# Redesigning a nanobody against a Bacteroidales zinc-ribbon protein

The starting design is a 116-residue nanobody modelled against a DUF2116 family Zn-ribbon domain-containing protein from a Bacteroidales bacterium.

Target: MYKPINPEHQNSHCLECGEPIYGRADKKFCNSGCRNSFHAHLRSEGRQKKHITLNLLAANYGILENLLRIQKTSCPMDSLLDMGFRPEYVTHTAEKRGRHTEYRCFDIAYYISAAKIFNLHRV

Starting nanobody: QVQLQESGGGLVQPGGSLRLSCAASGDISSLLSMGWYRQSPGKQRELVATILDDGTEEHVYSVKGRFTISRENAKNAWYLQMNSLKPEDTGVYYCHAEFEDFTESWGQGTQVTVSS

The two are predicted to dock like this:
Amino acid sequence: MYKPINPEHQNSHCLECGEPIYGRADKKFCNSGCRNSFHAHLRSEGRQKKHITLNLLAANYGILENLLRIQKTSCPMDSLLDMGFRPEYVTHTAEKRGRHTEYRCFDIAYYISAAKIFNLHRV
Amino acid sequence: QVQLQESGGGLVQPGGSLRLSCAASGDISSLLSMGWYRQSPGKQRELVATILDDGTEEHVYSVKGRFTISRENAKNAWYLQMNSLKPEDTGVYYCHAEFEDFTESWGQGTQVTVSS
């Protein structure tokens, strides 16, 4: 008994729900609902990641800006950490010829030595 | 305790020159940086120039090329040579030292007035 072979492609899976899908090889979603949900998740996840980092940079900037407002040129690192400072979040670093690295949070620059920041200033 | 003493301020005409001196007394073996700050009426105190313990120099853009910071190790003294002075350079200039042990020292300040 002869059955015609229909060359529909089945080896793809929905990128949102993971279920097998039939149709063209370039089909990525079961339906428009899955497609819309996938793009909504992707957009929301990307924005959340950027927001977290930007908030940490903004918090660091606020701490440094307050130190400058009260005319401090240096601060112990443990005091900074108690204020919520995150020293791994910077906008720029530059190695100098000697042993010092310049750090920047936007327009505020400083150096780190021993367990403190020093030479805090605006650029 | 390290004490800093400035000298060399005064009144000068625009385009003139002054040399500020800062002498340190006491033990400076843990020095991180020595610098000059200034404060003009109605403005925030600002860094003018600094020299770190490794010889790295920083100058603010407005004085770059006109001011030179230098160090005389034998006398524990630092200098700010100010050339091509402008009225906006008017202010009180302070010598500042930063140390590894979380201490800092400030001079008393010396007035610089640039006026025609």

Every structure and effect on binding here comes from computation, not laboratory measurement. Numbering is sequential along each chain, and residues belong to the nanobody unless labelled as the target's.

The nanobody sits across several strands and loops. In CDR1, L32 rests on target S113 and F118. In CDR2, L52 lies against target H100 and Y111, while D53 and E58 form salt bridges with target R99 and K96, respectively. In CDR3, E98 pairs with target K116, and H96 and E104 join framework residues Y37 and W106 around target T73.

## Trial 1

Substituting D to S at position 54 and E to D at position 98 is roughly neutral for predicted affinity. S54 gives up packing against target G98 and H100, and its hydrogen bond moves from the backbone of target R99 to that of R97. D98 keeps only the salt bridge to target K116. The starting design remains the running best.

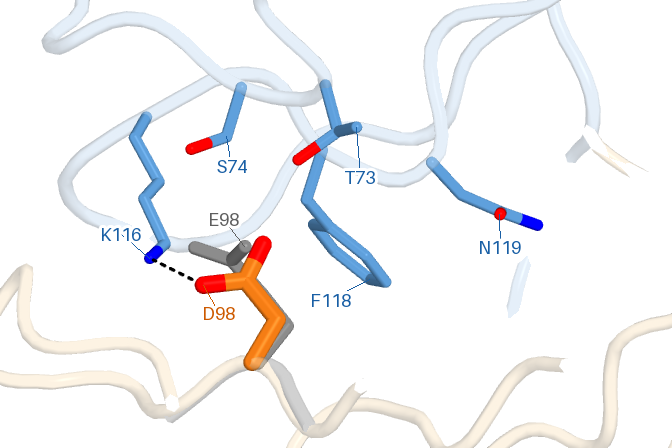
E to D at position 98 (old side chain gray, new orange), with target T73, S74, K116, F118 and N119 (blue). In every panel, a dashed line is a polar contact in that particular model; the text goes by what most predictions agree on, which may be fewer bonds.

## Trial 2

Think of F to N at position 102 as neutral for predicted binding; it is not kept. Asparagine still touches target P76 but leaves target A115 and K116, suggesting that the ring's broader packing adds little.

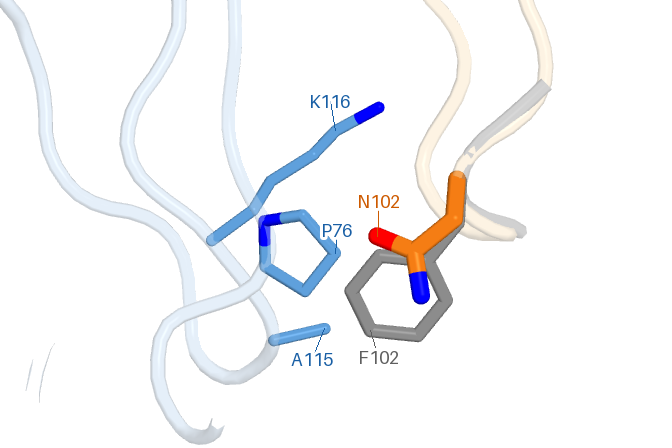
F to N at position 102, with target P76, A115 and K116.

## Trial 3

E to D at position 98 alone makes for a better predicted binder, which becomes the running best. The shorter acid keeps its salt bridge to target K116 while releasing target S74 and F118. S33 now meets target F118, and T56 hydrogen-bonds to the backbone of target R97. A shorter reach may let the neighbouring loops settle better.

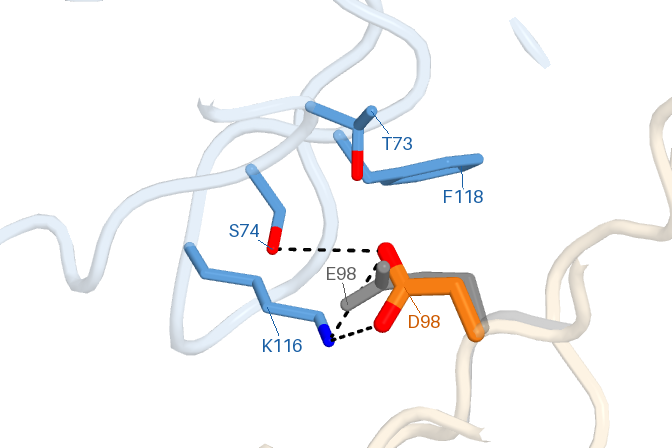
E to D at position 98, with target S74, K116 and F118.

## Trial 4

With S to G at position 33 and D to P at position 53, the predicted hold is far looser than the running best's. No reliable pose emerges. Glycine removes the side chain that met target F118, and proline cannot reproduce aspartate's bonds to target R99 and H100. Either could be responsible.

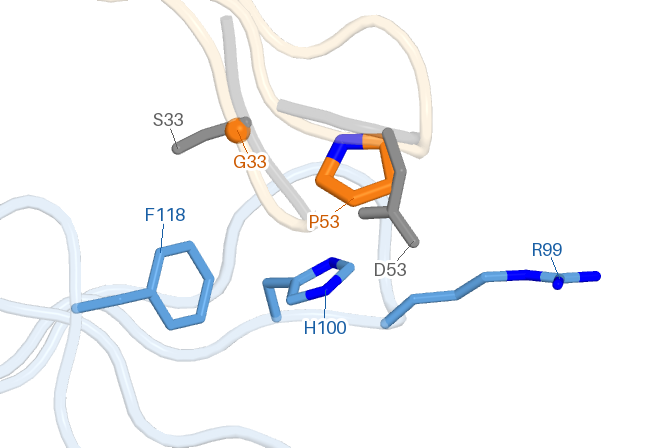
S to G at position 33 and D to P at 53, with target R99, H100 and F118.

## Trial 5

The D to Y substitution at position 98 sharply reduces predicted affinity and leaves the nanobody's placement uncertain. Bulky, uncharged tyrosine cannot form the salt bridge that both acids make with target K116, a likely cause.

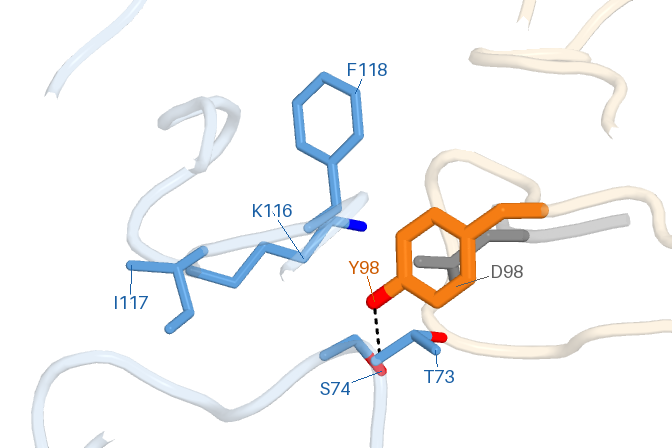
D to Y at position 98, with target S74, K116 and F118.

## Trial 6

Think of S to D at position 33, T to D at 56, E to G at 58 and D to R at 98 as a large predicted downgrade. Arginine puts positive charge near target K116, and glycine removes the acid paired with target K96. With four substitutions and no trustworthy pose, the blame cannot be divided.

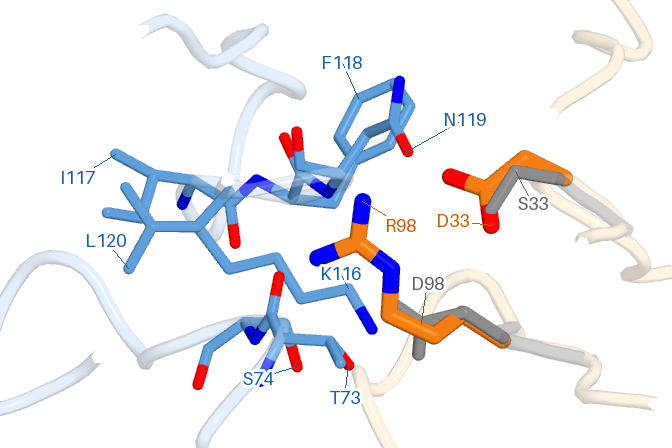
S to D at position 33 and D to R at 98, laid onto the earlier pose beside target K116 and F118.

## Trial 7

F to L at position 99 makes for an essentially unchanged predicted binder and is not kept. Both residues hydrogen-bond to target K116 through their backbone, which may explain why the ring is dispensable.

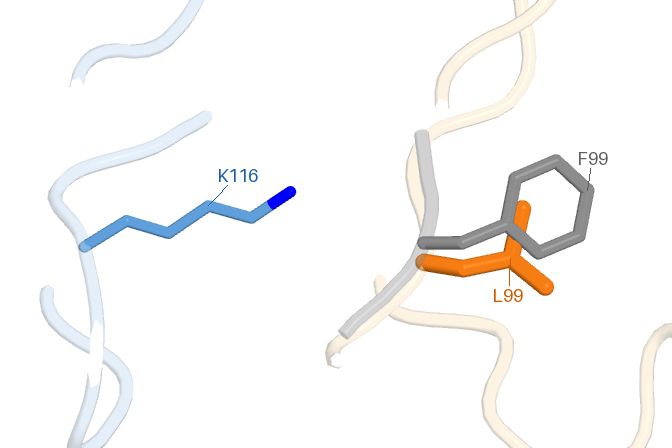
F to L at position 99, with target K116.

## Trial 8

With G to S at position 55, the modelled hold is neither firmer nor looser, so the running best stands. Glycine's backbone hydrogen bond to target R97 disappears, and serine finds no lasting replacement, apparently at little cost.

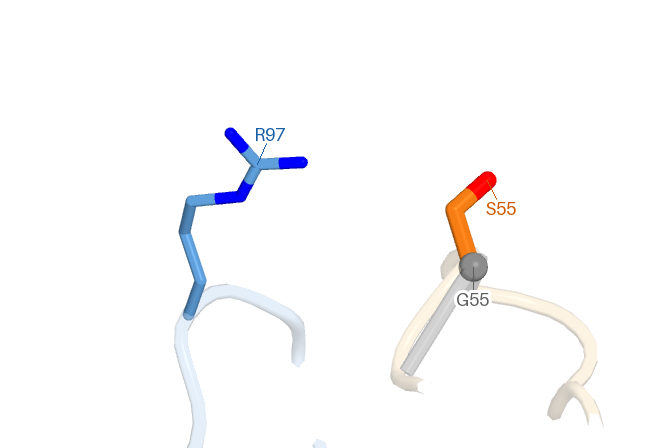
G to S at position 55, with target R97.

## Trial 9

The D to L substitution at position 54 greatly reduces predicted affinity, with no dependable pose. Aspartate nestles against target G98 and H100 and hydrogen-bonds to the backbone of target R99 and H100. A bulky hydrocarbon probably fits poorly against these polar backbone groups.

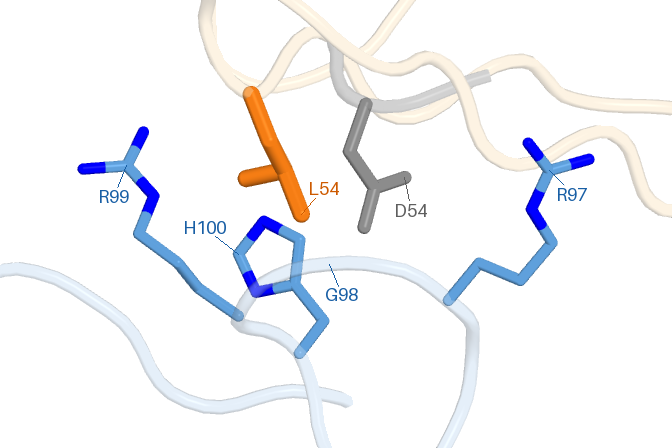
D to L at position 54, with target R97 through H100.

## Trial 10

Think of L to S at position 32 with T to D at position 56 as a large downgrade to predicted binding. Serine offers less surface for covering target S113 and F118, while aspartate replaces a threonine that touches target K96 and R97. The pose is uncertain, and neither effect is isolated.

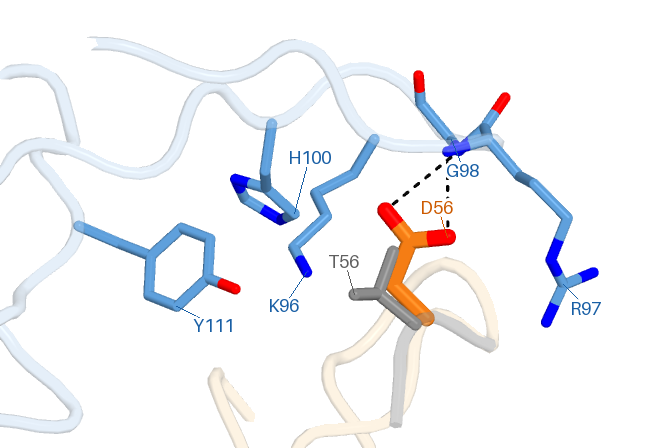
T to D at position 56, with target K96 and R97.

## Trial 11

H to W at position 96 with F to Y at position 99 makes for a worse predicted binder, without a convincing pose. Tryptophan may crowd target T73, where histidine fits. Tyrosine could in principle keep the backbone bond to target K116, but its contribution is unknown.

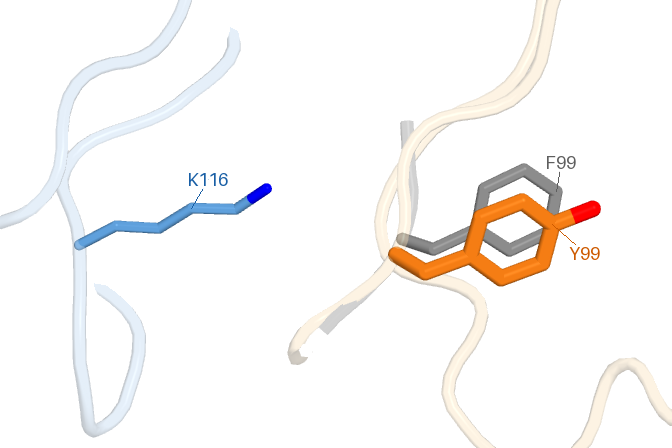
F to Y at position 99, with target K116.

## Trial 12

With D to N at position 53, G to M at 55, E to R at 58 and F to L at 99, the predicted hold is looser than the running best's. Losing the acids paired with target R99 and K96 is a plausible cause, though no reliable pose confirms it.

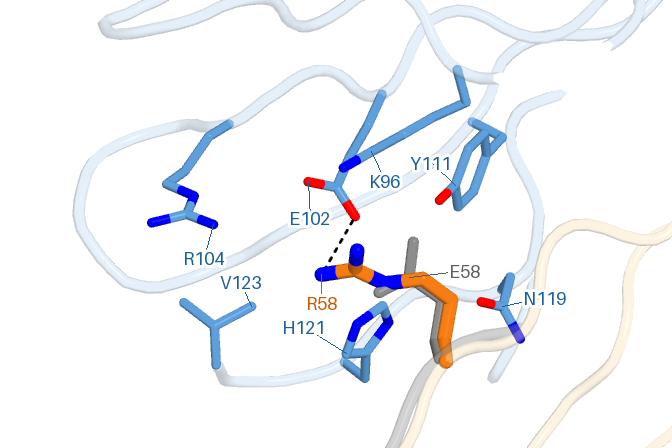
E to R at position 58, with target K96, E102 and Y111.

## Trial 13

Substituting L to I at position 32 and D to V at position 53 reduces predicted affinity. Isoleucine keeps target F118 but loses target S113, and nonpolar valine forfeits the bonds to target R99 and H100. New hydrogen bonds from D54 and E100 apparently fail to compensate.

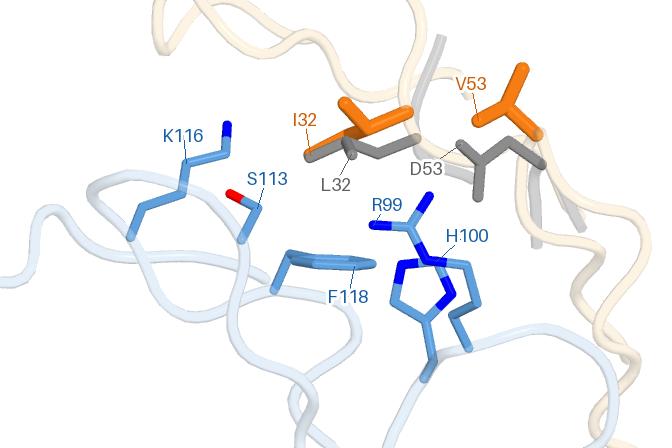
L to I at position 32 and D to V at 53, with target R99, H100, S113 and F118.

## Trial 14

Think of D to L at position 54 with T to E at position 56 as a large predicted downgrade. The nanobody has no clear placement. Leucine alone is damaging in trial 9, and adding an acid near target K96 does not rescue it.

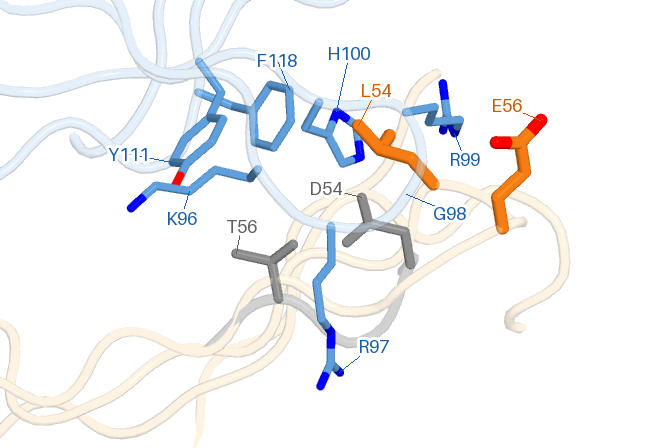
D to L at position 54 and T to E at 56, laid onto the earlier pose beside target K96 through H100.

## Trial 15

D to I at position 101 with F to N at position 102 makes for a far better predicted binder, the new running best. Neither residue at 101 makes steady target contact, and N102 only grazes target K116. However, E100 gains hydrogen bonds to target S113 and the backbone of target A114, and H96 gains one to target T73, while T56 loses its bond to target R97.

CDR3 may be settling differently. Since N102 alone is neutral in an earlier design, I101 or the combination probably matters.

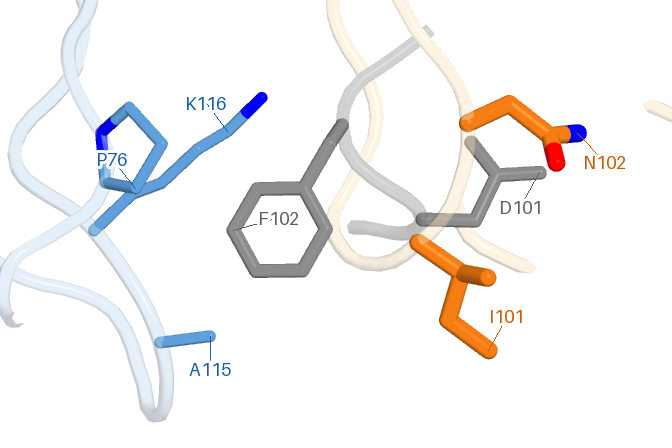
D to I at position 101 and F to N at 102, with target P76, A115 and K116.

## Trial 16

With M to L at position 34, D to G at 54, G to D at 55 and E to D at 104, the predicted hold is firmer, and all four enter the running best. The CDR2 acid effectively moves one place: G54 only brushes the target, while D55 forms a salt bridge with target R97 and a hydrogen bond to target H100. This may outweigh the contacts that T56 and E58 lose with target K96, though no substitution is isolated. L34 makes no steady contact, and D104 preserves the hydrogen bond to target T73.

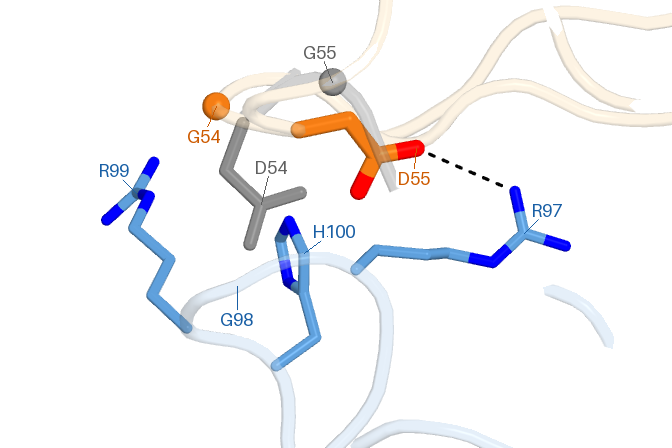
D to G at position 54 and G to D at 55, with target R97 through H100.

## Trial 17

The H to N substitution at position 96 reduces predicted affinity. Histidine hydrogen-bonds to target T73, whereas asparagine scarcely reaches it. Polarity without sufficient length seems inadequate here.

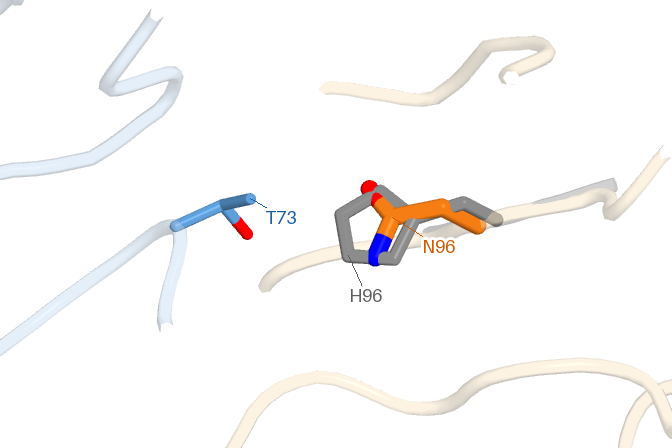
H to N at position 96, with target T73.

## Trial 18

Think of T to W at position 50, I to D at 51, D to A at 53 and F to W at 99 as neutral for predicted binding; none is kept. W50 trades a backbone bond to target R97 for contacts with target Y111, N119 and H121, while D51 finds no steady partner. A53 and W99 preserve backbone bonds to target H100 and K116, respectively. D98 gains other contacts but loses its salt bridge, so gains and losses may cancel.

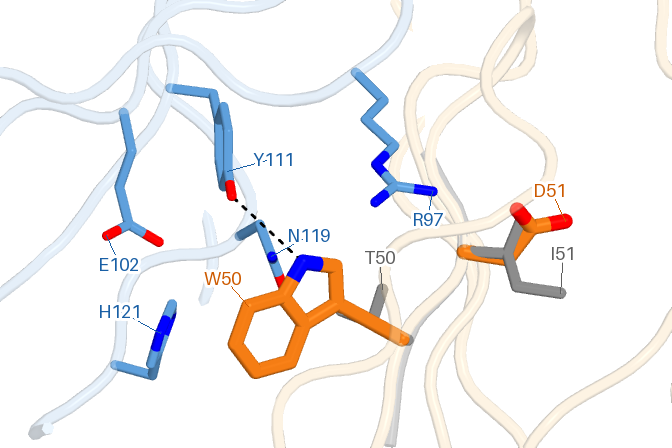
T to W at position 50 and I to D at 51, with target R97, Y111, N119 and H121.

## The final design and what the target favors

The overall best is the trial 16 design, which also carries the substitutions from trials 3 and 15. Its predicted binding is far better than the start's, with moderate confidence in the modelled interface.

Final nanobody: QVQLQESGGGLVQPGGSLRLSCAASGDISSLLSLGWYRQSPGKQRELVATILDGDTEEHVYSVKGRFTISRENAKNAWYLQMNSLKPEDTGVYYCHADFEINTDSWGQGTQVTVSS

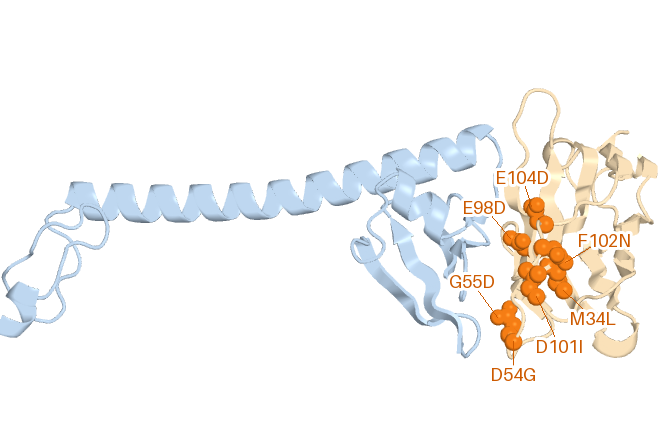
The final complex, with the target pale blue, the nanobody pale orange and substituted side chains as orange spheres.

The predictions favor a short acid at position 98 facing target K116, histidine at 96 and an acid at 104 beside target T73, and retaining leucine at 32 over target F118. They favor I101 with N102, a pairing that accompanies hydrogen bonds from E100 to target S113 and A114. In CDR2, they favor an acid facing the target's basic loop, with G54 and D55 in the best design. Position 99 binds through its backbone and appears tolerant.

They disfavor leucine at 54, tyrosine at 98 and asparagine at 96. Combinations that remove salt-bridging CDR2 acids or replace L32 also fare poorly, although the individual contributions remain unresolved.